The antibody Fv examined here covers a mostly helical surface of a bacterial antibiotic biosynthesis monooxygenase, where hydrophobic side chains lie among charged and polar ones. Every statement about binding rests on a computed assessment of a modelled interface, so neither structures nor outcomes are measured.

Target sequence: MYATVRRYDGVTDPREAGRRVQEGFVPIISAVPGVVAYYWIDAGNGVMMSTSVFESRDGAEESNRRAAAWVSDNLASLLPNPPQITAGEVVAHRAA

Starting Fv: VH: QVQLQESGPGLVKPSETLSLTCTVSGFSAEDSFVHWVRQAPGKGLEWLGVIFVYVPPKYNTPFTSRLTISVDTSKNQFSLKLSSVTAADTAVYYCARGAGSGLEHWGQGTLVTVSS VL: EIVLTQSPDFQSVTPKEKVTITCRASQSISKGLHWYQQKPDQSPKLLIKHASTLLSGIPSRFSGSGSGTDFTLTINSLEAEDAATYYCQQSYDKPLTFGQGTKLEIK

In silico complex, binder last:
Amino acid sequence: MYATVRRYDGVTDPREAGRRVQEGFVPIISAVPGVVAYYWIDAGNGVMMSTSVFESRDGAEESNRRAAAWVSDNLASLLPNPPQITAGEVVAHRAA
Amino acid sequence: QVQLQESGPGLVKPSETLSLTCTVSGFSAEDSFVHWVRQAPGKGLEWLGVIFVYVPPKYNTPFTSRLTISVDTSKNQFSLKLSSVTAADTAVYYCARGAGSGLEHWGQGTLVTVSS
Amino acid sequence: EIVLTQSPDFQSVTPKEKVTITCRASQSISKGLHWYQQKPDQSPKLLIKHASTLLSGIPSRFSGSGSGTDFTLTINSLEAEDAATYYCQQSYDKPLTFGQGTKLEIK
Repeated sequence: MYATVRRYDGVTDPREAGRRVQEGFVPIISAVPGVVAYYWIDAGNGVMMSTSVFESRDGAEESNRRAAAWVSDNLASLLPNPPQITAGEVVAHRAA
Repeated sequence: QVQLQESGPGLVKPSETLSLTCTVSGFSAEDSFVHWVRQAPGKGLEWLGVIFVYVPPKYNTPFTSRLTISVDTSKNQFSLKLSSVTAADTAVYYCARGAGSGLEHWGQGTLVTVSS
Repeated sequence: EIVLTQSPDFQSVTPKEKVTITCRASQSISKGLHWYQQKPDQSPKLLIKHASTLLSGIPSRFSGSGSGTDFTLTINSLEAEDAATYYCQQSYDKPLTFGQGTKLEIK
């Protein structure tokens, strides 16, 4: 499994960003083969994060391309700064 | 080197369907949202809609019953069809890439005249 | 839908003077406002994105400011080639909308 974390800062309207992600992006990432999990997180103080988990790196990279296009067209006015991206192999996990 | 180019017939009869193609290069059609915008002679800019291959297209409200936007990723082409045209649909039609950071790349535009 | 109202509709100006064009949004759009220049028989050209970010290759005499509902495009020392129609456009929410345009002419 492969995980990608994106961290955005300077976000002034986290509720609206969350609403758009839920309605607009979640269907897109859910259709990528091998998706395991996706979270959009309000960390407070203008910080938001996404965490995605895929069965393979290929699915994660496809998700990155779709996310880049979607964020550029639908969220750029809400995300003033580019994300800090961290990604890697999942070496331990548990789902409920 | 991102380029967009509109093509199609310059003259369409009233009540018929206006059909345009936007051919793109310098990016893959499956990697971007592409927007359609028109401008009637001497008038302002009017957004028509947008498509990305992984989502249903979204149309401006006045056009929802007449407008179809599609994409063919194998040809790097976007298409627009506007049915039941009238003289009010006479305009220069543009395709453009970008949106949340502004529409940075525009085609040259193609004039479509609706006339008997 | 978000309505953008530009002011003025038309302005005739002397070269080297400062020009100010305003755009007012019907609701807050944060910094999701962009400015375009359009010359006769040409496609619109993006000048400024996100209210204040100047695109590469655009002369530094152009600047933008504002957030929320009130936005301004400024040309600090007008040149003859700046005669054009200027549009604001919001990308905060769909449908995307444009202001009605401001035509600048040189005296």

HC and LC mark the binder's heavy and light chains, and numbering runs sequentially along each chain rather than by an antibody scheme. At the start, the HC loops meet target Ile28 and a helical stretch from Glu62 to Asp73, while CDR-L3 reaches target Arg20, Asp73, Asn74 and Leu78. Each step is compared with the baseline, the best design so far.

## Step 1: HC p.Val55Ala

HC Val55, in CDR-H2, rests against target Ile28. Trimming it to alanine is predicted to boost binding, and the variant becomes the baseline. Alanine still touches Ile28, HC Phe52 now reaches it too, and LC Asp93 gains a salt bridge with target Arg20. The smaller side chain may let the Fv settle closer.

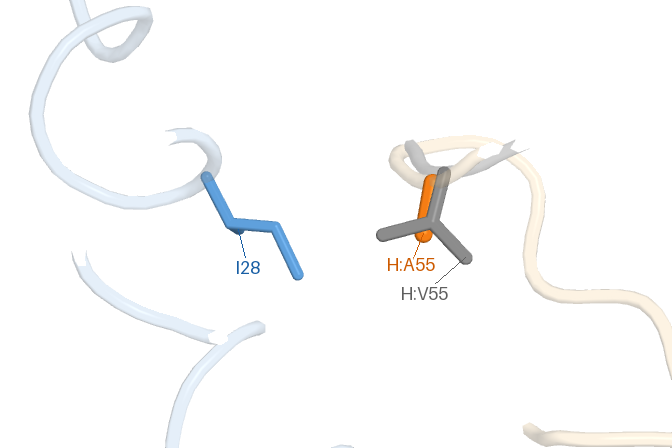
HC p.Val55Ala is shown with the old side chain in gray, the new one in orange and target Ile28 in blue. Each close-up shows one of several predicted models, with close polar atoms joined by dashes; the text goes by what most predictions agree on, which may be fewer bonds.

## Step 2: HC p.Phe33Lys / LC p.Tyr92Gln

HC Phe33, in CDR-H1, lies against target Ala69, Trp70 and Asp73. LC Tyr92, in CDR-L3, covers target Ser77 and Leu78 and has a backbone hydrogen bond to Arg20. Replacing both is predicted to diminish binding sharply, so the baseline stands. No reliable pose emerges, possibly because two packing rings are lost at once.

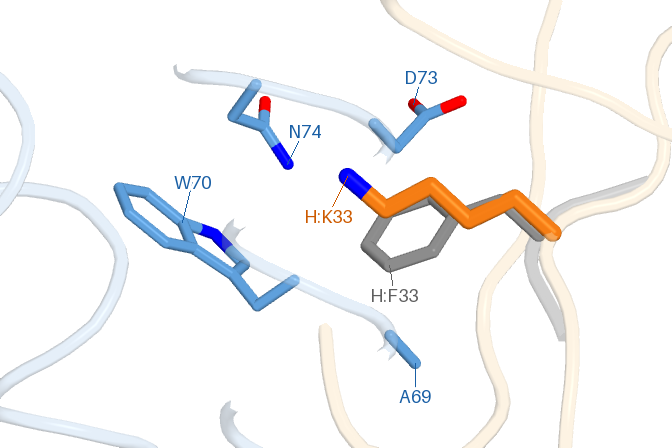
HC p.Phe33Lys is laid onto the earlier design's pose, beside target Ala69, Trp70, Asp73 and Asn74.

## Step 3: HC p.Phe33Asp / LC p.Tyr92Phe

Aspartate replaces the HC ring beside target Trp70 and Asp73, while the LC ring over target Leu78 loses its hydroxyl. Predicted binding is greatly diminished, and the Fv cannot be placed with confidence. Repulsion from Asp73 is plausible, though the two substitutions are not tested separately.

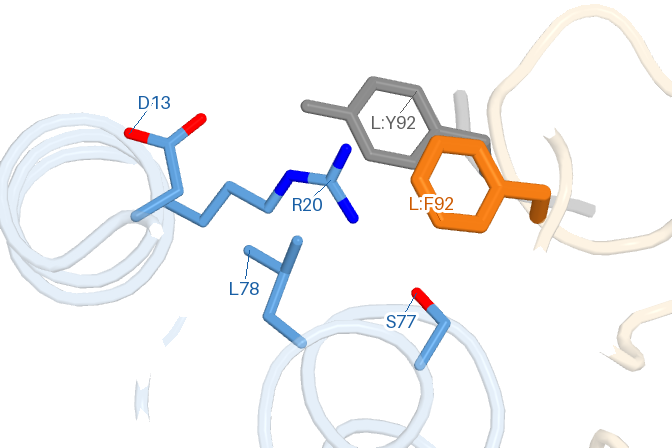
LC p.Tyr92Phe appears with target Asp13, Arg20, Ser77 and Leu78.

## Step 4: LC p.Lys94Thr

In CDR-L3, LC Lys94 forms a salt bridge with target Asp73 and a hydrogen bond to Asn74. Threonine here is predicted to diminish binding. It keeps no consistent contact with the target, probably because it lacks both the reach and the charge of lysine.

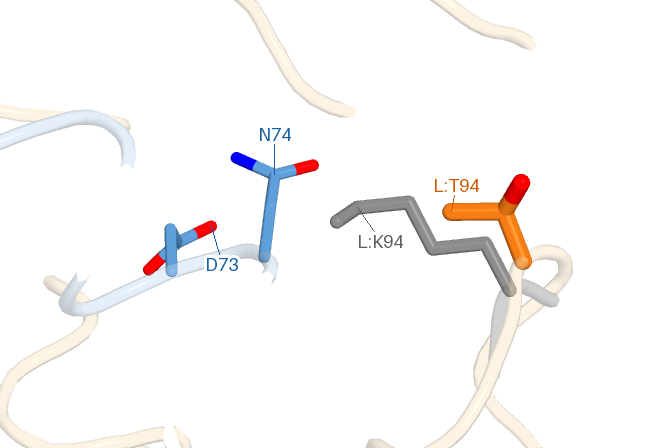
LC p.Lys94Thr is drawn beside target Asp73 and Asn74.

## Step 5: HC p.Phe52Val

Valine replaces HC Phe52, the CDR-H2 ring that spans target Ile28, Arg66 and Ala69. Binding is predicted to diminish steeply. The valine makes no lasting contact with the target, which suggests that hydrophobicity is not enough without the size to bridge the gap.

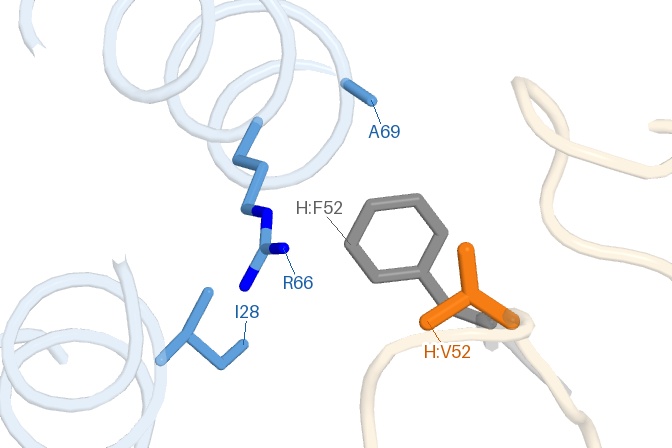
Target Ile28, Arg66 and Ala69 are shown with HC p.Phe52Val.

## Step 6: HC p.Phe33Arg

The HC ring on target Ala69, Trp70 and Asp73 gives way to arginine. This substitution alone is predicted to diminish binding severely, and it yields no dependable pose. Although Asp73 offers an opposite charge, a long, flexible cation apparently cannot stand in for the ring's packing.

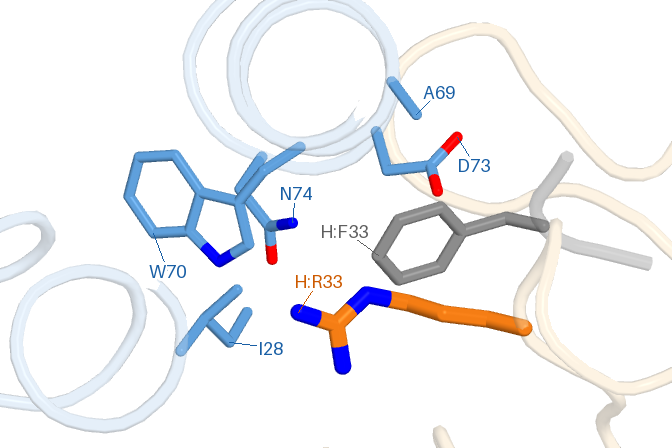
HC p.Phe33Arg appears with target Ile28, Ala69, Trp70, Asp73 and Asn74.

## Step 7: HC p.Phe33Gln / LC p.Tyr92Arg

Glutamine takes the HC site against target Ala69 and Trp70, and arginine takes the LC site by target Arg20 and Leu78. The pair is predicted to diminish binding greatly, leaving the placement uncertain. Lost aromatic packing and a positive charge near Arg20 could both contribute.

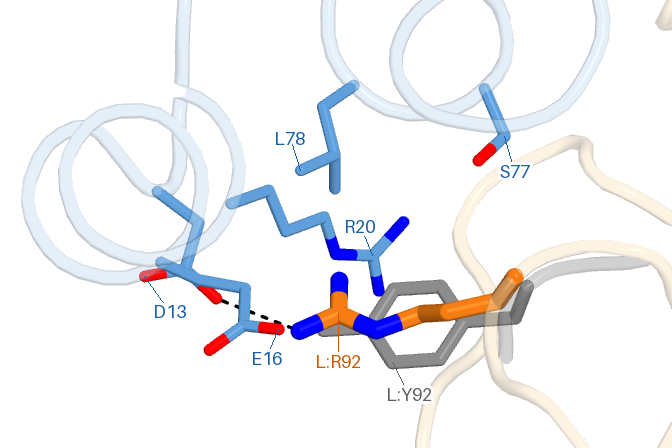
LC p.Tyr92Arg is shown among target Asp13, Glu16, Arg20, Ser77 and Leu78.

## Step 8: HC p.Phe33Trp

Tryptophan enlarges the HC ring that meets target Ala69, Trp70 and Asp73. The prediction is diminished binding. Yet the indole keeps those partners, reaches Asn74 and hydrogen-bonds to the Ala69 backbone. The contacts do not explain this result, a reminder that adding interactions need not improve a design.

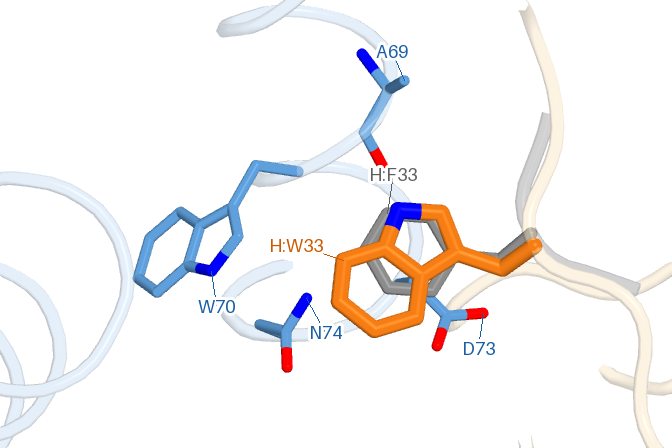
Target Ala69, Trp70, Asp73 and Asn74 are drawn around HC p.Phe33Trp.

## Step 9: LC p.Lys94Asn

Asparagine replaces the LC lysine that holds target Asp73 and Asn74. It is predicted to diminish binding sharply. The short, neutral amide finds no stable partner on the target, and the salt bridge from LC Asp93 to target Arg20 also disappears, so the lysine may help position its loop.

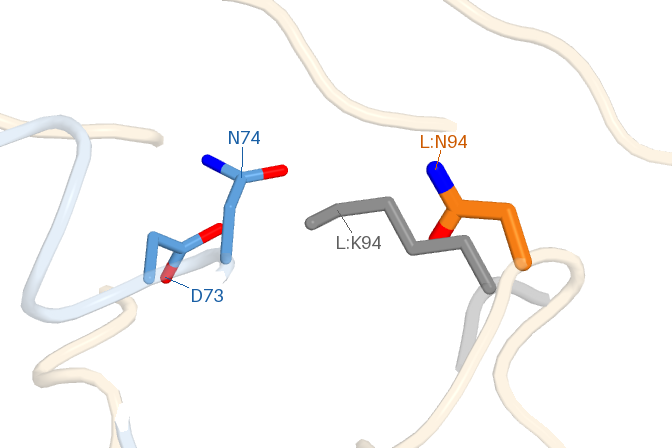
LC p.Lys94Asn appears next to target Asp73 and Asn74.

## Step 10: HC p.Ala55Pro

HC Ala55, in contact with target Ile28, becomes proline. Modelled binding is greatly diminished, and the step 1 design remains the baseline. No trustworthy pose is found. Proline restricts the backbone and removes an amide hydrogen, which may distort CDR-H2.

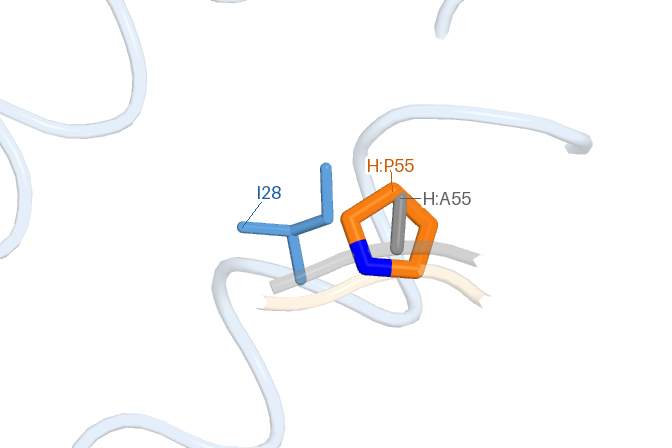
HC p.Ala55Pro is shown with target Ile28.

## Step 11: HC p.Phe52Tyr

A hydroxyl is added to the HC ring lying on target Ile28, Arg66 and Ala69. This is predicted to boost binding and is carried into the baseline. Tyrosine keeps Ile28 and Ala69 but not Arg66, and HC Glu30 comes near the like-charged target Glu62. These contacts do not account for the gain, though a hydroxyl may suit a partly exposed site.

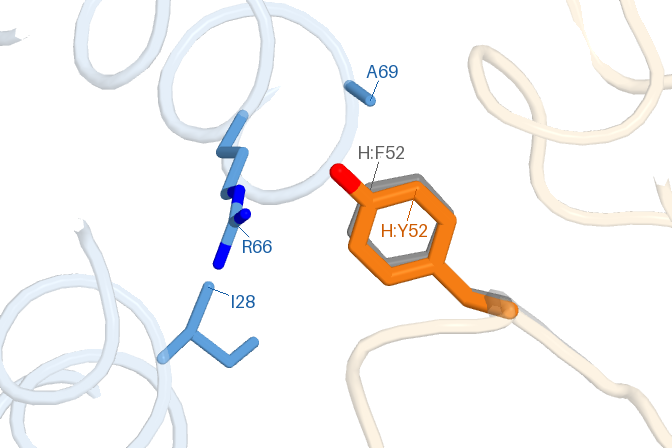
HC p.Phe52Tyr is drawn with target Ile28, Arg66 and Ala69.

## Step 12: HC p.Phe33Thr

Small, polar threonine replaces the HC ring over target Ala69, Trp70 and Asp73. Binding is predicted to diminish. Threonine touches Ala69 and hydrogen-bonds to Asp73 but loses Trp70. HC Tyr52 leaves target Ile28 for Trp70 and the Arg66 backbone, HC Glu30 parts from target Glu62, and LC Asp93 nears the like-charged target Glu16. This rearrangement seems not to make up for the missing ring.

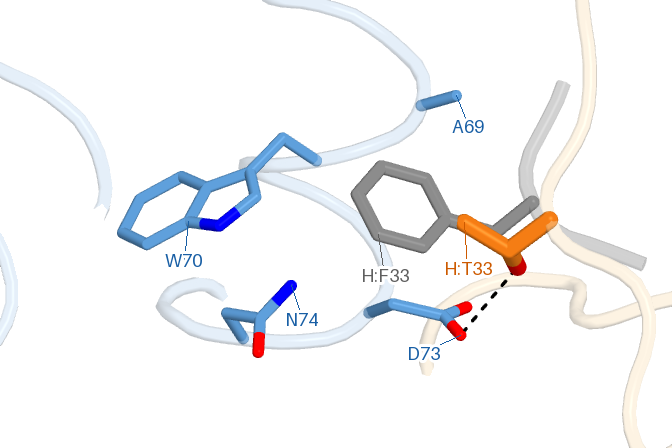
HC p.Phe33Thr appears beside target Ala69, Trp70, Asp73 and Asn74.

## Step 13: HC p.Ala99Gly / HC p.Ser101His

In CDR-H3, HC Ala99 only grazes target Ser72, and HC Ser101 just brushes target Ala76. Together the substitutions are predicted to boost binding, giving a new baseline. HC His101 packs against Ser72 and Ala76, while HC Gly99 scarcely meets target Asp73. Histidine may fill spare room and glycine may relax the loop, but their contributions cannot be separated.

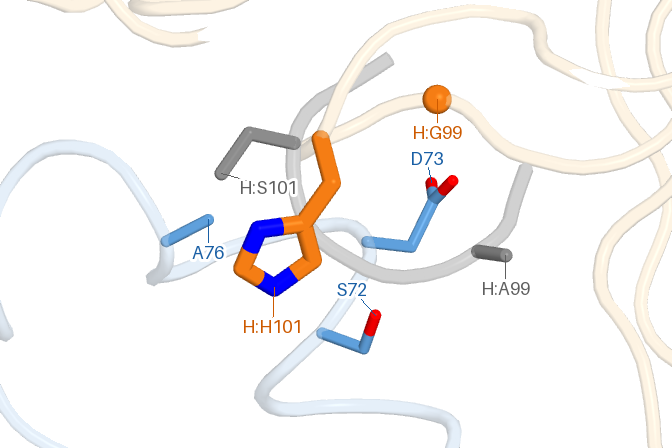
HC p.Ala99Gly / HC p.Ser101His is shown with target Ser72, Asp73 and Ala76.

## Step 14: HC p.Phe33Tyr / LC p.Tyr92Thr

The HC ring on target Ala69, Trp70 and Asp73 gains a hydroxyl, and threonine replaces the LC ring on target Ser77 and Leu78. Predicted binding is strongly diminished. The Fv adopts another pose, with HC Tyr33 on target Asn81 and Pro82 and LC Thr92 hardly reaching Ser77. Either substitution might unsettle the original fit.

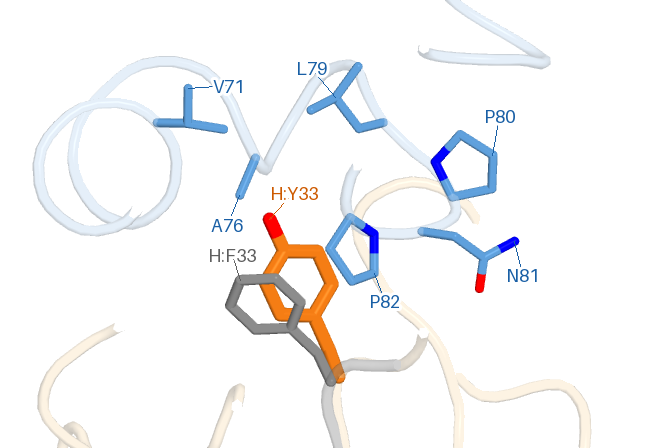
HC p.Phe33Tyr is shown with the old binder laid onto the new pose, near target Val71, Ala76, Leu79, Pro80, Asn81 and Pro82.

## Step 15: LC p.Lys94Asn

In the current baseline, LC Lys94 bonds to the backbone of target Asp73 as well as to its carboxylate and to Asn74. Asparagine is again predicted to diminish binding, though less steeply than in step 9. It holds no steady target contact, and the altered HC perhaps cushions the loss.

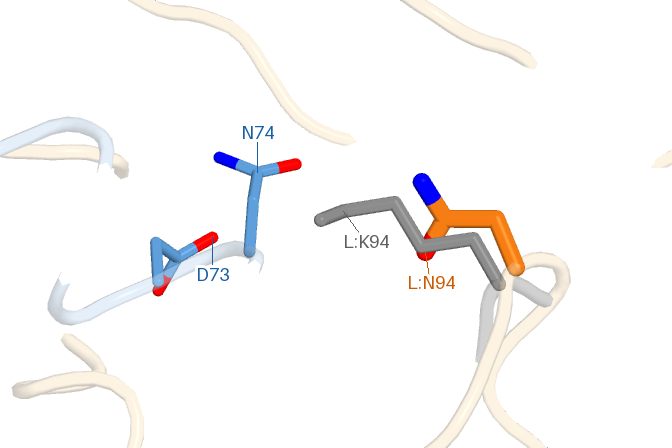
Target Asp73 and Asn74 are drawn with LC p.Lys94Asn.

## Step 16: HC p.Gly99His / LC p.Tyr92Gln

HC Gly99 skims target Asp73, while LC Tyr92 engages target Arg20, Ser77 and Leu78. Changing both is predicted to diminish binding heavily. Glutamine retains only the backbone bond to Arg20, and HC His99 merely brushes target Ser72. HC Gly100 gains a backbone bond with Ser72, but HC His101 loses its packing and LC Lys94 its bond to the Asp73 backbone. Crowding in CDR-H3 may compound the loss of the ring.

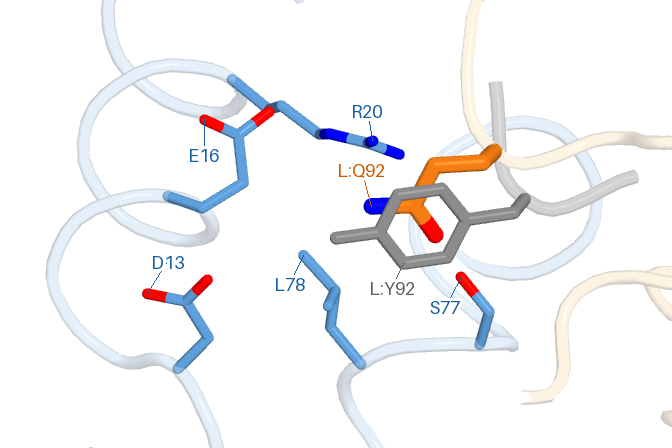
LC p.Tyr92Gln appears among target Asp13, Glu16, Arg20, Ser77 and Leu78.

## Step 17: LC p.Tyr92Lys

Lysine replaces the LC tyrosine that covers target Ser77 and Leu78. The substitution is predicted to diminish binding. The backbone bond to target Arg20 survives, but the packing goes and two positive charges now sit close together. These costs probably outweigh a backbone bond gained between HC Gly100 and target Ser72, and the separation of HC Glu30 from target Glu62.

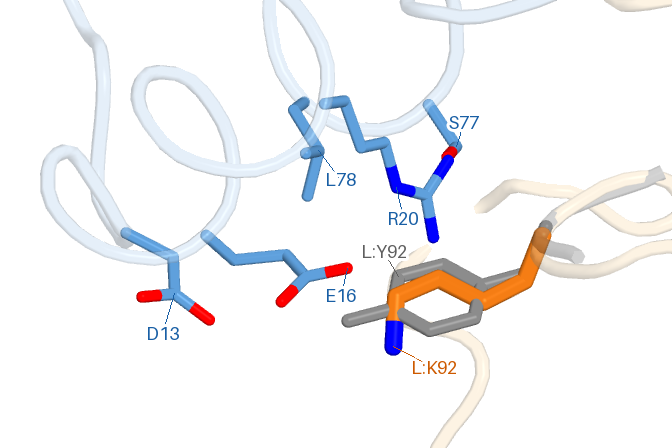
LC p.Tyr92Lys is drawn with target Asp13, Glu16, Arg20, Ser77 and Leu78.

## Step 18: HC p.Ala55Phe / LC p.Tyr92Gln

Phenylalanine replaces the HC alanine against target Ile28, and glutamine replaces the LC ring on target Ser77 and Leu78. Computed binding is far diminished, with no convincing pose, and the baseline stays. Excess bulk beside Ile28, lost LC packing or both could be responsible.

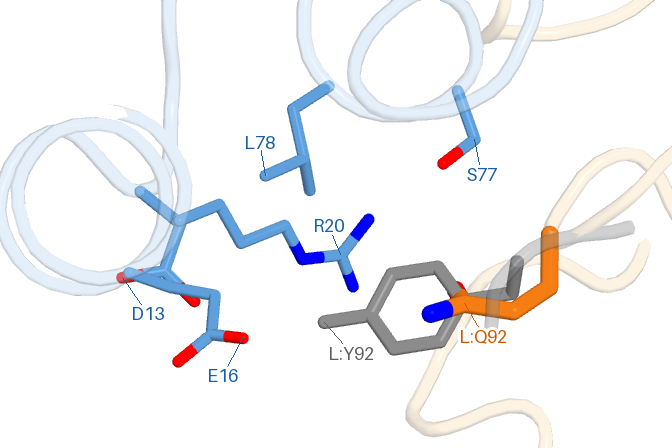
Target Asp13, Glu16, Arg20, Ser77 and Leu78 are shown around LC p.Tyr92Gln.

## What the predictions favor

The best design overall is that of step 13, carrying HC p.Phe52Tyr / p.Val55Ala / p.Ala99Gly / p.Ser101His with an unchanged LC. Together these substitutions are predicted to boost binding greatly over the start, and the interface is modelled with confidence.

Final Fv: VH: QVQLQESGPGLVKPSETLSLTCTVSGFSAEDSFVHWVRQAPGKGLEWLGVIYVYAPPKYNTPFTSRLTISVDTSKNQFSLKLSSVTAADTAVYYCARGGGHGLEHWGQGTLVTVSS VL: EIVLTQSPDFQSVTPKEKVTITCRASQSISKGLHWYQQKPDQSPKLLIKHASTLLSGIPSRFSGSGSGTDFTLTINSLEAEDAATYYCQQSYDKPLTFGQGTKLEIK

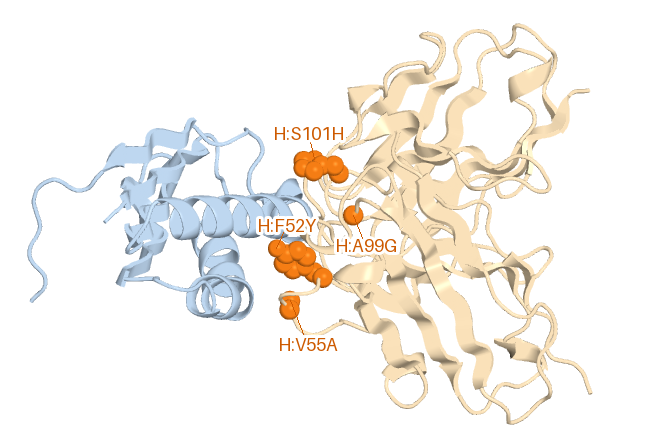
The whole final complex shows the target in pale blue and the binder in pale orange, with side chains that differ from the start as orange spheres.

The predictions favor aromatic packing around a polar anchor at target Asp73. That anchor takes a hydrogen bond from HC His35 and a salt bridge from the long, positive LC Lys94, while LC Asp93 pairs with target Arg20. Among the residues tried, the preferred rings are HC Phe33 on target Ala69 and Trp70, HC Tyr52 on target Ile28 and Ala69, and LC Tyr92 on target Ser77 and Leu78. A small alanine suits HC position 55, and HC Gly99 and His101 are favored as a pair.

The models argue against a charged, smaller or bulkier residue at HC 33, a short side chain at HC 52, proline at HC 55, a positive charge at LC 92, and short neutral residues at LC 94. Extra hydrogen bonds at HC 33 are not expected to make up for the fit of its phenylalanine.